User: A tryptophan sits on a helix at the binding site of my target, a bacterial thermonuclease family protein. What does the surface around it want from a minibinder?

Target sequence: LTGDSWSADAVTYRLYGVQACLRGTSFTNGHGLKRDCGEASLAMLVALTRDLRPQCYNAVEVPQTRTIFVFCAAIPTTGAGAGSRIDLGTALIATGFAFASLKPDGQPVHPPYWVAQEIAAQSKAGLWAFADLPDPNAIILKT

Starting binder: QDDEFDEEFEIVVFYPDKSGNLLPLIARIRMRMTEDGGELVILEIAASDDSDDVKTFRERFVKLFEAAFERLYERFRRQ

The predicted pose of the binder on its target:
Amino acid sequence: LTGDSWSADAVTYRLYGVQACLRGTSFTNGHGLKRDCGEASLAMLVALTRDLRPQCYNAVEVPQTRTIFVFCAAIPTTGAGAGSRIDLGTALIATGFAFASLKPDGQPVHPPYWVAQEIAAQSKAGLWAFADLPDPNAIILKT
Amino acid sequence: QDDEFDEEFEIVVFYPDKSGNLLPLIARIRMRMTEDGGELVILEIAASDDSDDVKTFRERFVKLFEAAFERLYERFRRQ
Repeated sequence: LTGDSWSADAVTYRLYGVQACLRGTSFTNGHGLKRDCGEASLAMLVALTRDLRPQCYNAVEVPQTRTIFVFCAAIPTTGAGAGSRIDLGTALIATGFAFASLKPDGQPVHPPYWVAQEIAAQSKAGLWAFADLPDPNAIILKT
Repeated sequence: QDDEFDEEFEIVVFYPDKSGNLLPLIARIRMRMTEDGGELVILEIAASDDSDDVKTFRERFVKLFEAAFERLYERFRRQ
């Protein structure tokens, strides 16, 4: 599984419009150690899902691959942001641990996520703090 | 059509407090990207407190968000 997907009952659920960092790619952290970028995205997905306990809604179903694309959101009852709706995809991207998915023509699948990504990048949030960040969209579109 | 977008959406961004903890700022927006033109309206912003630091960050966020949208719309129009 990845930082943008999980499985349940033989169905793969993926966050619509969200691209996790790719497993097998790496970045150099603040201590000079190489870390797997896909594992970093996955860890953040697990942490946010645990803390927010979001509810998910189907956006696109792809029966051929047994995949359902979803949006997930929560309304926390305590802590920072209590009472406000927090979208999981936005939270992953804004913290800098996921990216906005792009279509083959380079346009974002979900435009609001692209904007969140640009803000995270300019703020050097999360993975954007590392100069050798292996941007998954650059890798995917290269082909 | 496939690339056009005209919806209201909530977006969260995070800002550090004085201790370095990340706090959410949530914006409700209307974003339109169509062949007729582009428009962004920030309908509401909710933050965790009313401190002067948060107010300053809200102002910077609005400017960053508007600038990012302008870049996105230029990409849309050119493709």

Expert: All structures and binding outcomes here come from computation, and none is measured. The binder's helix lies against that tryptophan, W114, and the target's V115 and I119. Its strands cover the target's P111, P112, the helix bearing T90 and the loop from A80 to I86. This design is the first baseline.

User: What would you expect A46K to do to binding?

Expert: Probably strengthen it greatly. On the binder's third strand, alanine only grazes the target's S84, whereas lysine hydrogen-bonds to it. The longer, polar side chain plausibly suits this exposed loop. The binder's F5 loses contact with the target's H110, but A46K joins the baseline.

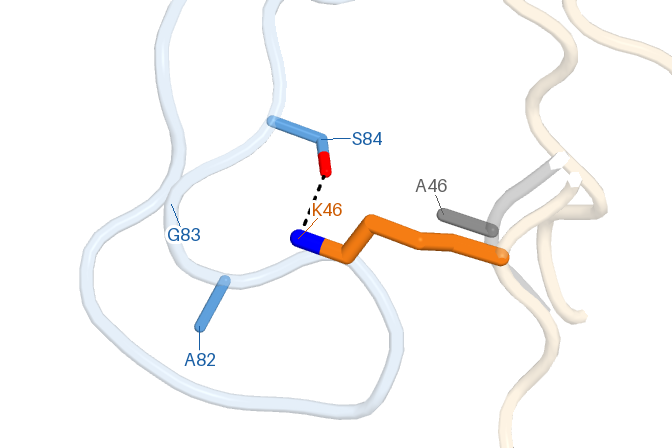
A46K beside target A82, G83 and S84, with the old side chain gray, the new one orange and target residues blue. Dashes in these pictures mark polar contacts in a single prediction; the text follows the consensus of the predictions, so the two can differ.

User: Should V12D+R60K+L72E be avoided?

Expert: Yes, predicted binding drops sharply, and no reliable pose emerges. In the baseline, V12 rests on the target's T90 and A91, and L72 on its P108, P111 and W114, while R60 hardly reaches it. Charging two nonpolar contacts may be costly, though this trial isolates neither.

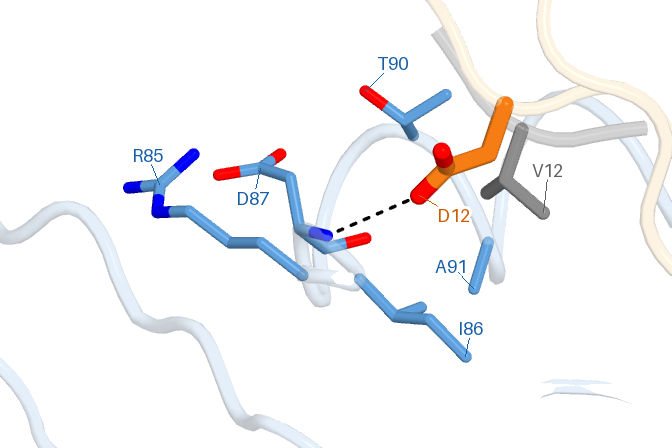
V12D near target I86, T90 and A91.

User: Compared with the baseline, does F5I+K46Y+A68L improve binding?

Expert: No, modelled binding declines steeply, with no trustworthy placement. The mutations remove F5's ring from the target's P111 and P112, replace the lysine bonded to its S84, and enlarge an alanine facing its V115 and E118. Lost contacts or crowding could be responsible.

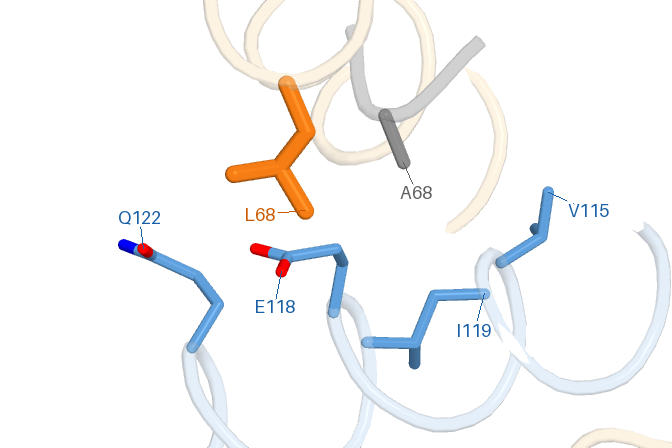
A68L near target V115, E118, I119 and Q122.

User: What effect would you expect from F5Y+I11Q+F14Y+R71K?

Expert: Probably stronger binding, and all four mutations enter the baseline. On the first strand, I11 lies against the target's T90 and A116; glutamine keeps A116 and hydrogen-bonds to the P112 backbone. Both tyrosines retain their rings' contacts, and K71 preserves the salt bridge to target E118. The binder's M31 gains the target's P111 and V115, while D3 loses its salt bridge to target K103. The new hydrogen bond may help, but no mutation earns the credit alone.

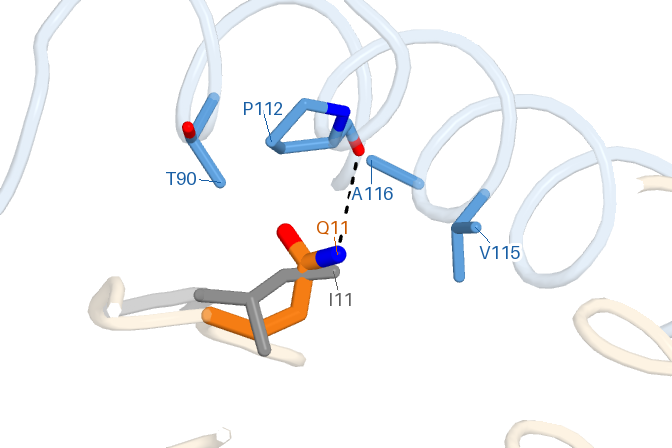
I11Q among target T90, P112, V115 and A116.

User: Should I avoid Y5H+I26S+L72Q?

Expert: Yes, computed binding falls heavily, leaving the pose uncertain. In the baseline, Y5 covers the target's P111 and P112, I26 its S84 and I86, and L72 its P108 and W114. More polar replacements probably suit these largely nonpolar patches poorly.

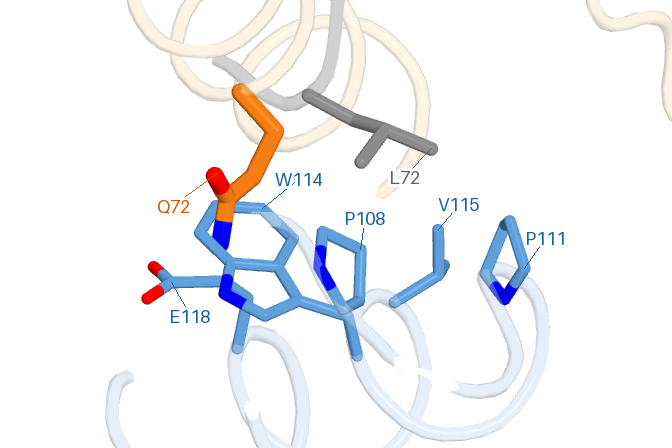
L72Q, overlaid on the baseline pose, near target P108, P111 and W114.

User: Does I26V+S48D+F65L bind better than the baseline?

Expert: Yes, predicted binding improves, and these mutations are carried forward. The binder's loop residue S48 only brushes the target's A80, while aspartate settles against it and hydrogen-bonds to the G81 backbone. Glycine leaves its backbone accessible, which may favor such a partner. V26 keeps the target's S84 and I86, and L65 keeps its I119 but gives up V115. The binder's P24 also gains target G81 and I86, so a closer fit to that loop may explain the combined gain.

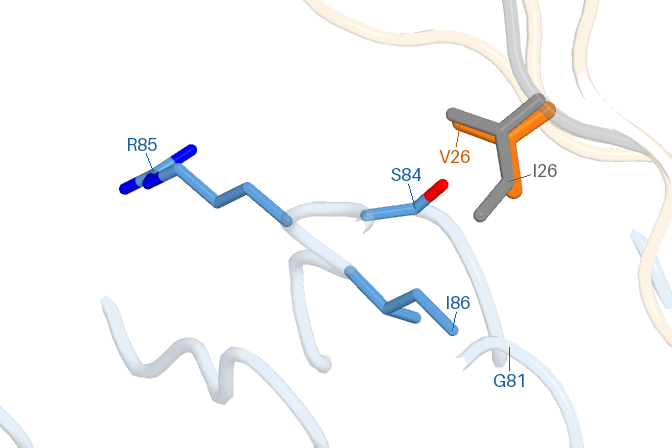
I26V beside target G81, S84, R85 and I86.

User: What should V12G+V13W+Y14F+D48A do to binding strength?

Expert: Probably weaken it greatly. G12 loses most of valine's contact with the target's T90, and A48 cannot make aspartate's bond to its G81. The binder's E10 also loses a salt bridge to target R85. W13 reaches the target's I119 and S123, and F14 adds its A94, but this apparently does not compensate.

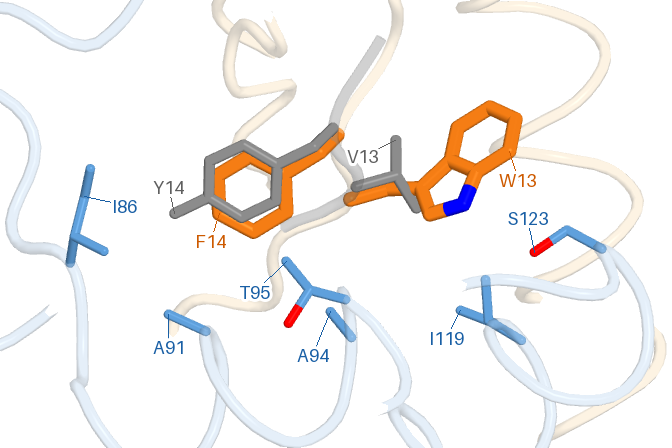
Y14F and V13W with target A91, A94, T95, I119 and S123.

User: Should S51T be avoided?

Expert: Not necessarily; it is predicted to be about neutral. Neither side chain at this binder loop position keeps in contact with the target, so the extra methyl group probably has little to act on. The baseline keeps serine.

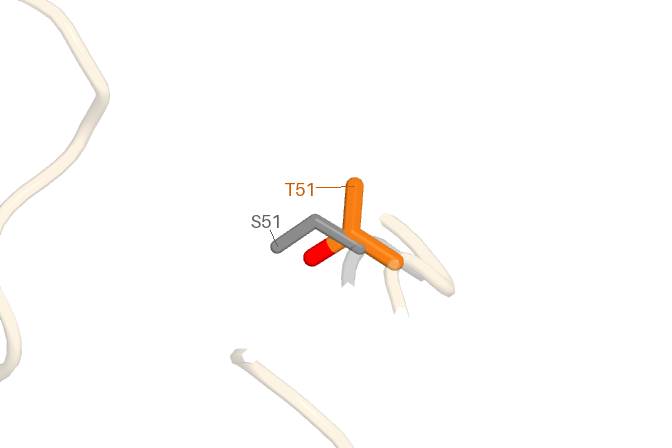
S51T, with no target residue close enough to draw.

User: Is S19A+M31F+E35K an improvement on the baseline?

Expert: No, modelled binding declines. The binder's loop positions 19 and 35 make no lasting target contact before or after. On its second strand, M31 touches the target's P111 and V115, but phenylalanine keeps only V115. A rigid ring may fit there less well than flexible methionine.

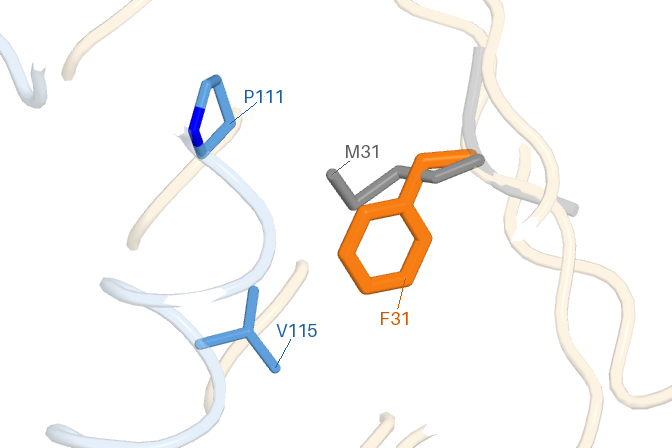
M31F beside target P111 and V115.

User: What would you expect from V12G+L64F+L72V+F76I?

Expert: Probably much weaker binding, with no dependable pose. The mutations strip the side chain facing the target's T90, enlarge one against its I119 and shorten one on its W114; the binder's F76 only skims target Q107. Disrupted packing is plausible, but the new contacts are unknown.

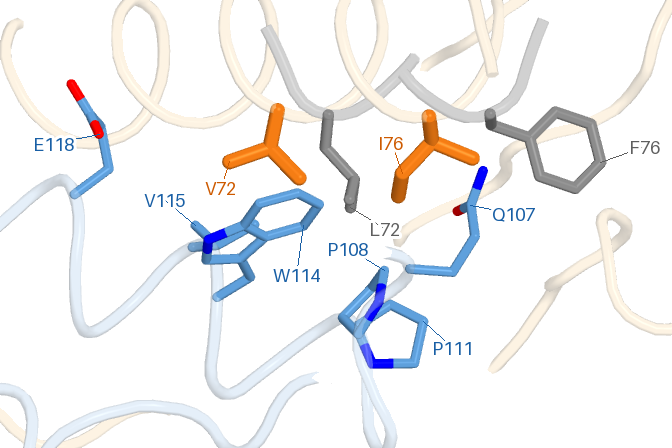
L72V and F76I near target Q107, P108 and W114.

User: Is P24E one to avoid?

Expert: Yes, predicted binding drops. On the binder's second strand, proline nestles against the target's A80, G81 and I86. Glutamate trades that for a hydrogen bond to the G81 backbone. The binder's K46 gains bonds to the same loop, but E10 loses its salt bridge to target R85. Compact packing seems worth more here than extra hydrogen bonds.

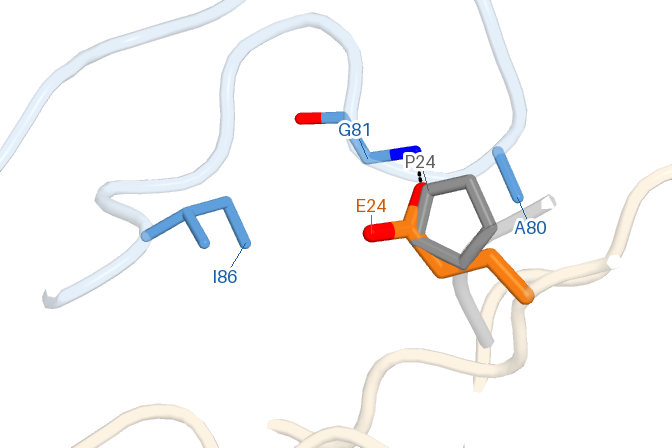
P24E beside target A80, G81 and I86.

User: Against the baseline, does D48N+R60L+F61L improve binding?

Expert: No, computed binding declines. N48 keeps the bond to the target's G81 but loses its A80. On the binder's helix, L60 gives up faint contacts with target Q122 and S123, and L61 scarcely reaches target I119, which phenylalanine covers. Thinner packing in either region could explain this trial.

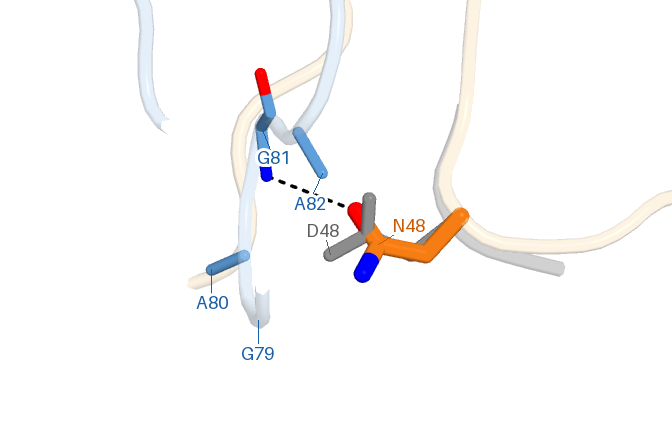
D48N beside target G79, A80, G81 and A82.

User: How would you expect R60Y+L65N+A68L+L72V to affect binding?

Expert: It probably weakens it severely, and the complex has no convincing arrangement. All four mutations lie on the binder's helix. Asparagine puts a polar group where leucine meets the target's I119, L68 adds bulk facing its V115 and E118, and V72 shortens the reach toward its W114. Any of these might unseat the helix.

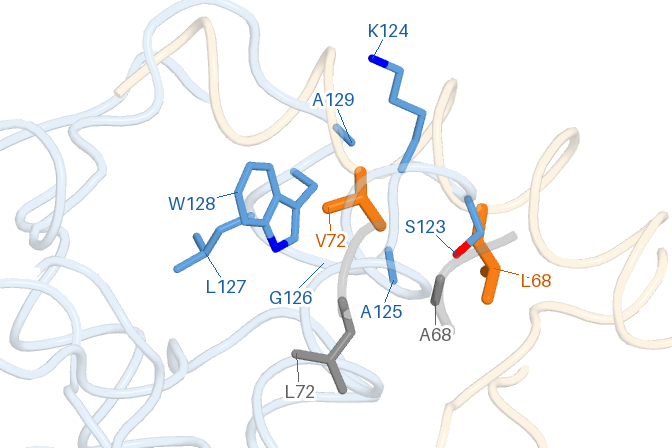
L72V and A68L, overlaid on the baseline pose, with target residues S123 through A129.

User: Should M31F alone be avoided?

Expert: Yes, predicted binding drops sharply. The ring again keeps the target's V115 and loses its P111. The binder's L72 picks up both, while Q79 loses target Q107. This trial isolates the mutation and supports the idea that methionine fits better. The contacts do not explain why the loss is milder alongside S19A+E35K.

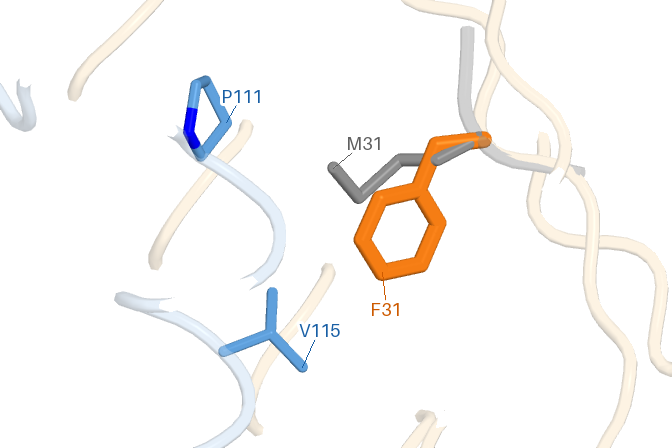
M31F with target P111 and V115.

User: Does E10R+L23E+F61L improve on the baseline?

Expert: No, modelled binding declines. R10 still touches the target's R85, but replaces a salt bridge with a pairing of like charges. L61 again nearly loses target I119. E23 gains contact with target A80, while the binder's D48 loses its bond to target G81. The charge reversal and the missing ring are both plausible causes.

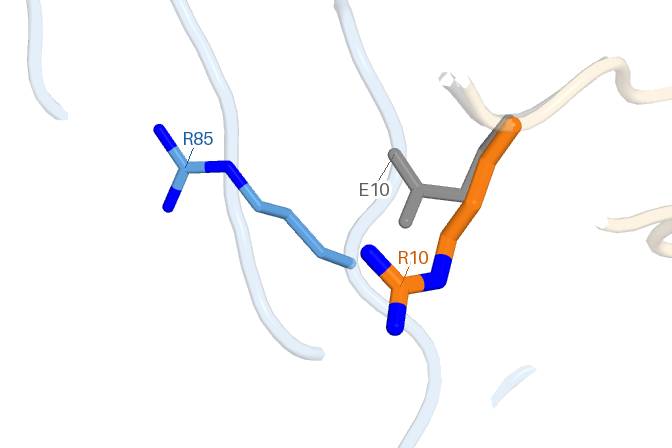
E10R beside target R85.

User: What would Q11K+Y14K+K46L+L65I do to binding, if anything?

Expert: Probably weaken it greatly. K11 keeps the bond to the target's P112 backbone, I65 stays on its I119, and binder position 46 is marginal in both this baseline and the variant. K14, however, abandons the target's A91 and T95, and the binder's P24 loses target G81 and I86. Removing the aromatic ring may matter, though this trial cannot single it out.

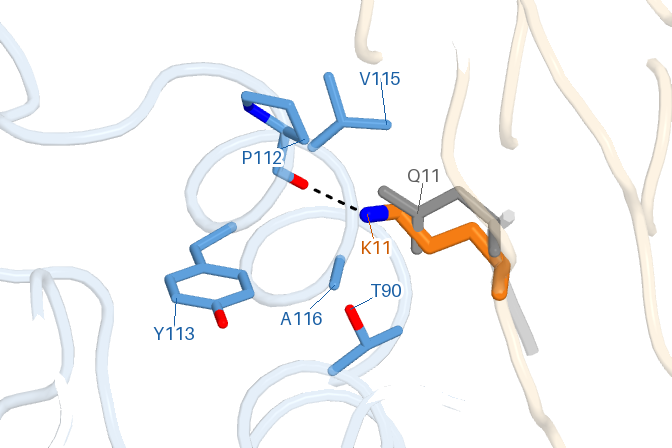
Q11K among target T90, P112, V115 and A116.

User: Should E10W+Q11N+L65Y be avoided?

Expert: Yes, computed binding falls steeply. W10 lies against the target's S84 and R85 but cannot form the salt bridge. N11, one carbon shorter than glutamine, touches target T90 and misses the P112 backbone. Y65 adds target V115, yet the binder's P24 and V26 lose loop contacts. The added bulk apparently cannot replace the lost polar links and loop packing.

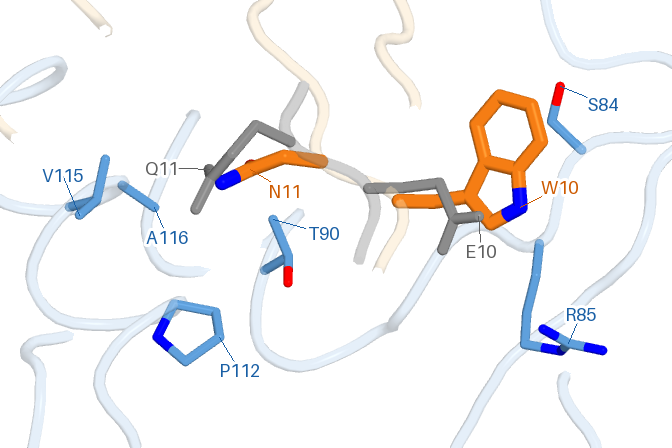
Q11N and E10W near target S84, R85, T90 and P112.

User: Which design comes out best, and what does this target want?

Expert: The best carries F5Y+I11Q+F14Y+I26V+A46K+S48D+F65L+R71K. It is predicted to bind far better than the start, with a confidently modelled interface.

Final sequence: QDDEYDEEFEQVVYYPDKSGNLLPLVARIRMRMTEDGGELVILEIKADDDSDDVKTFRERFVKLLEAAFEKLYERFRRQ

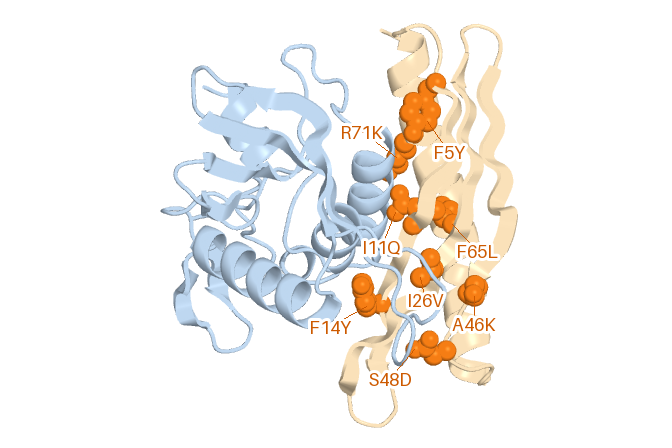
The final complex, with the target pale blue, the binder pale orange and side chains that differ from the start as orange spheres.

The predictions favor close nonpolar packing on the target's helices. That means binder rings at 5 and 9 by the target's prolines, a ring at 14 on its A91 and T95, valine at 12 on its T90, and methionine at 31 against its P111 and V115. On the binder's helix, F61, L64 and L65 surround target I119, A68 stays small, and L72 and R75 meet target W114.

They also favor well-placed polar partners: E10 for the target's R85, K71 for its E118, Q11 for its P112 backbone and D48 for its G81 backbone. Binder P24 and V26 supply compact packing on that glycine-rich loop. Lysine at 46 gives the only predicted gain traced to a single mutation, although its bond to target S84 does not persist in the final design.

The predictions argue most directly against M31F and P24E. Less certainly, because the mutations come in groups, they disfavor polar replacements at the nonpolar contacts, glycine at 12, leucine at 61 or 68, valine at 72 and loss of the acid at 10.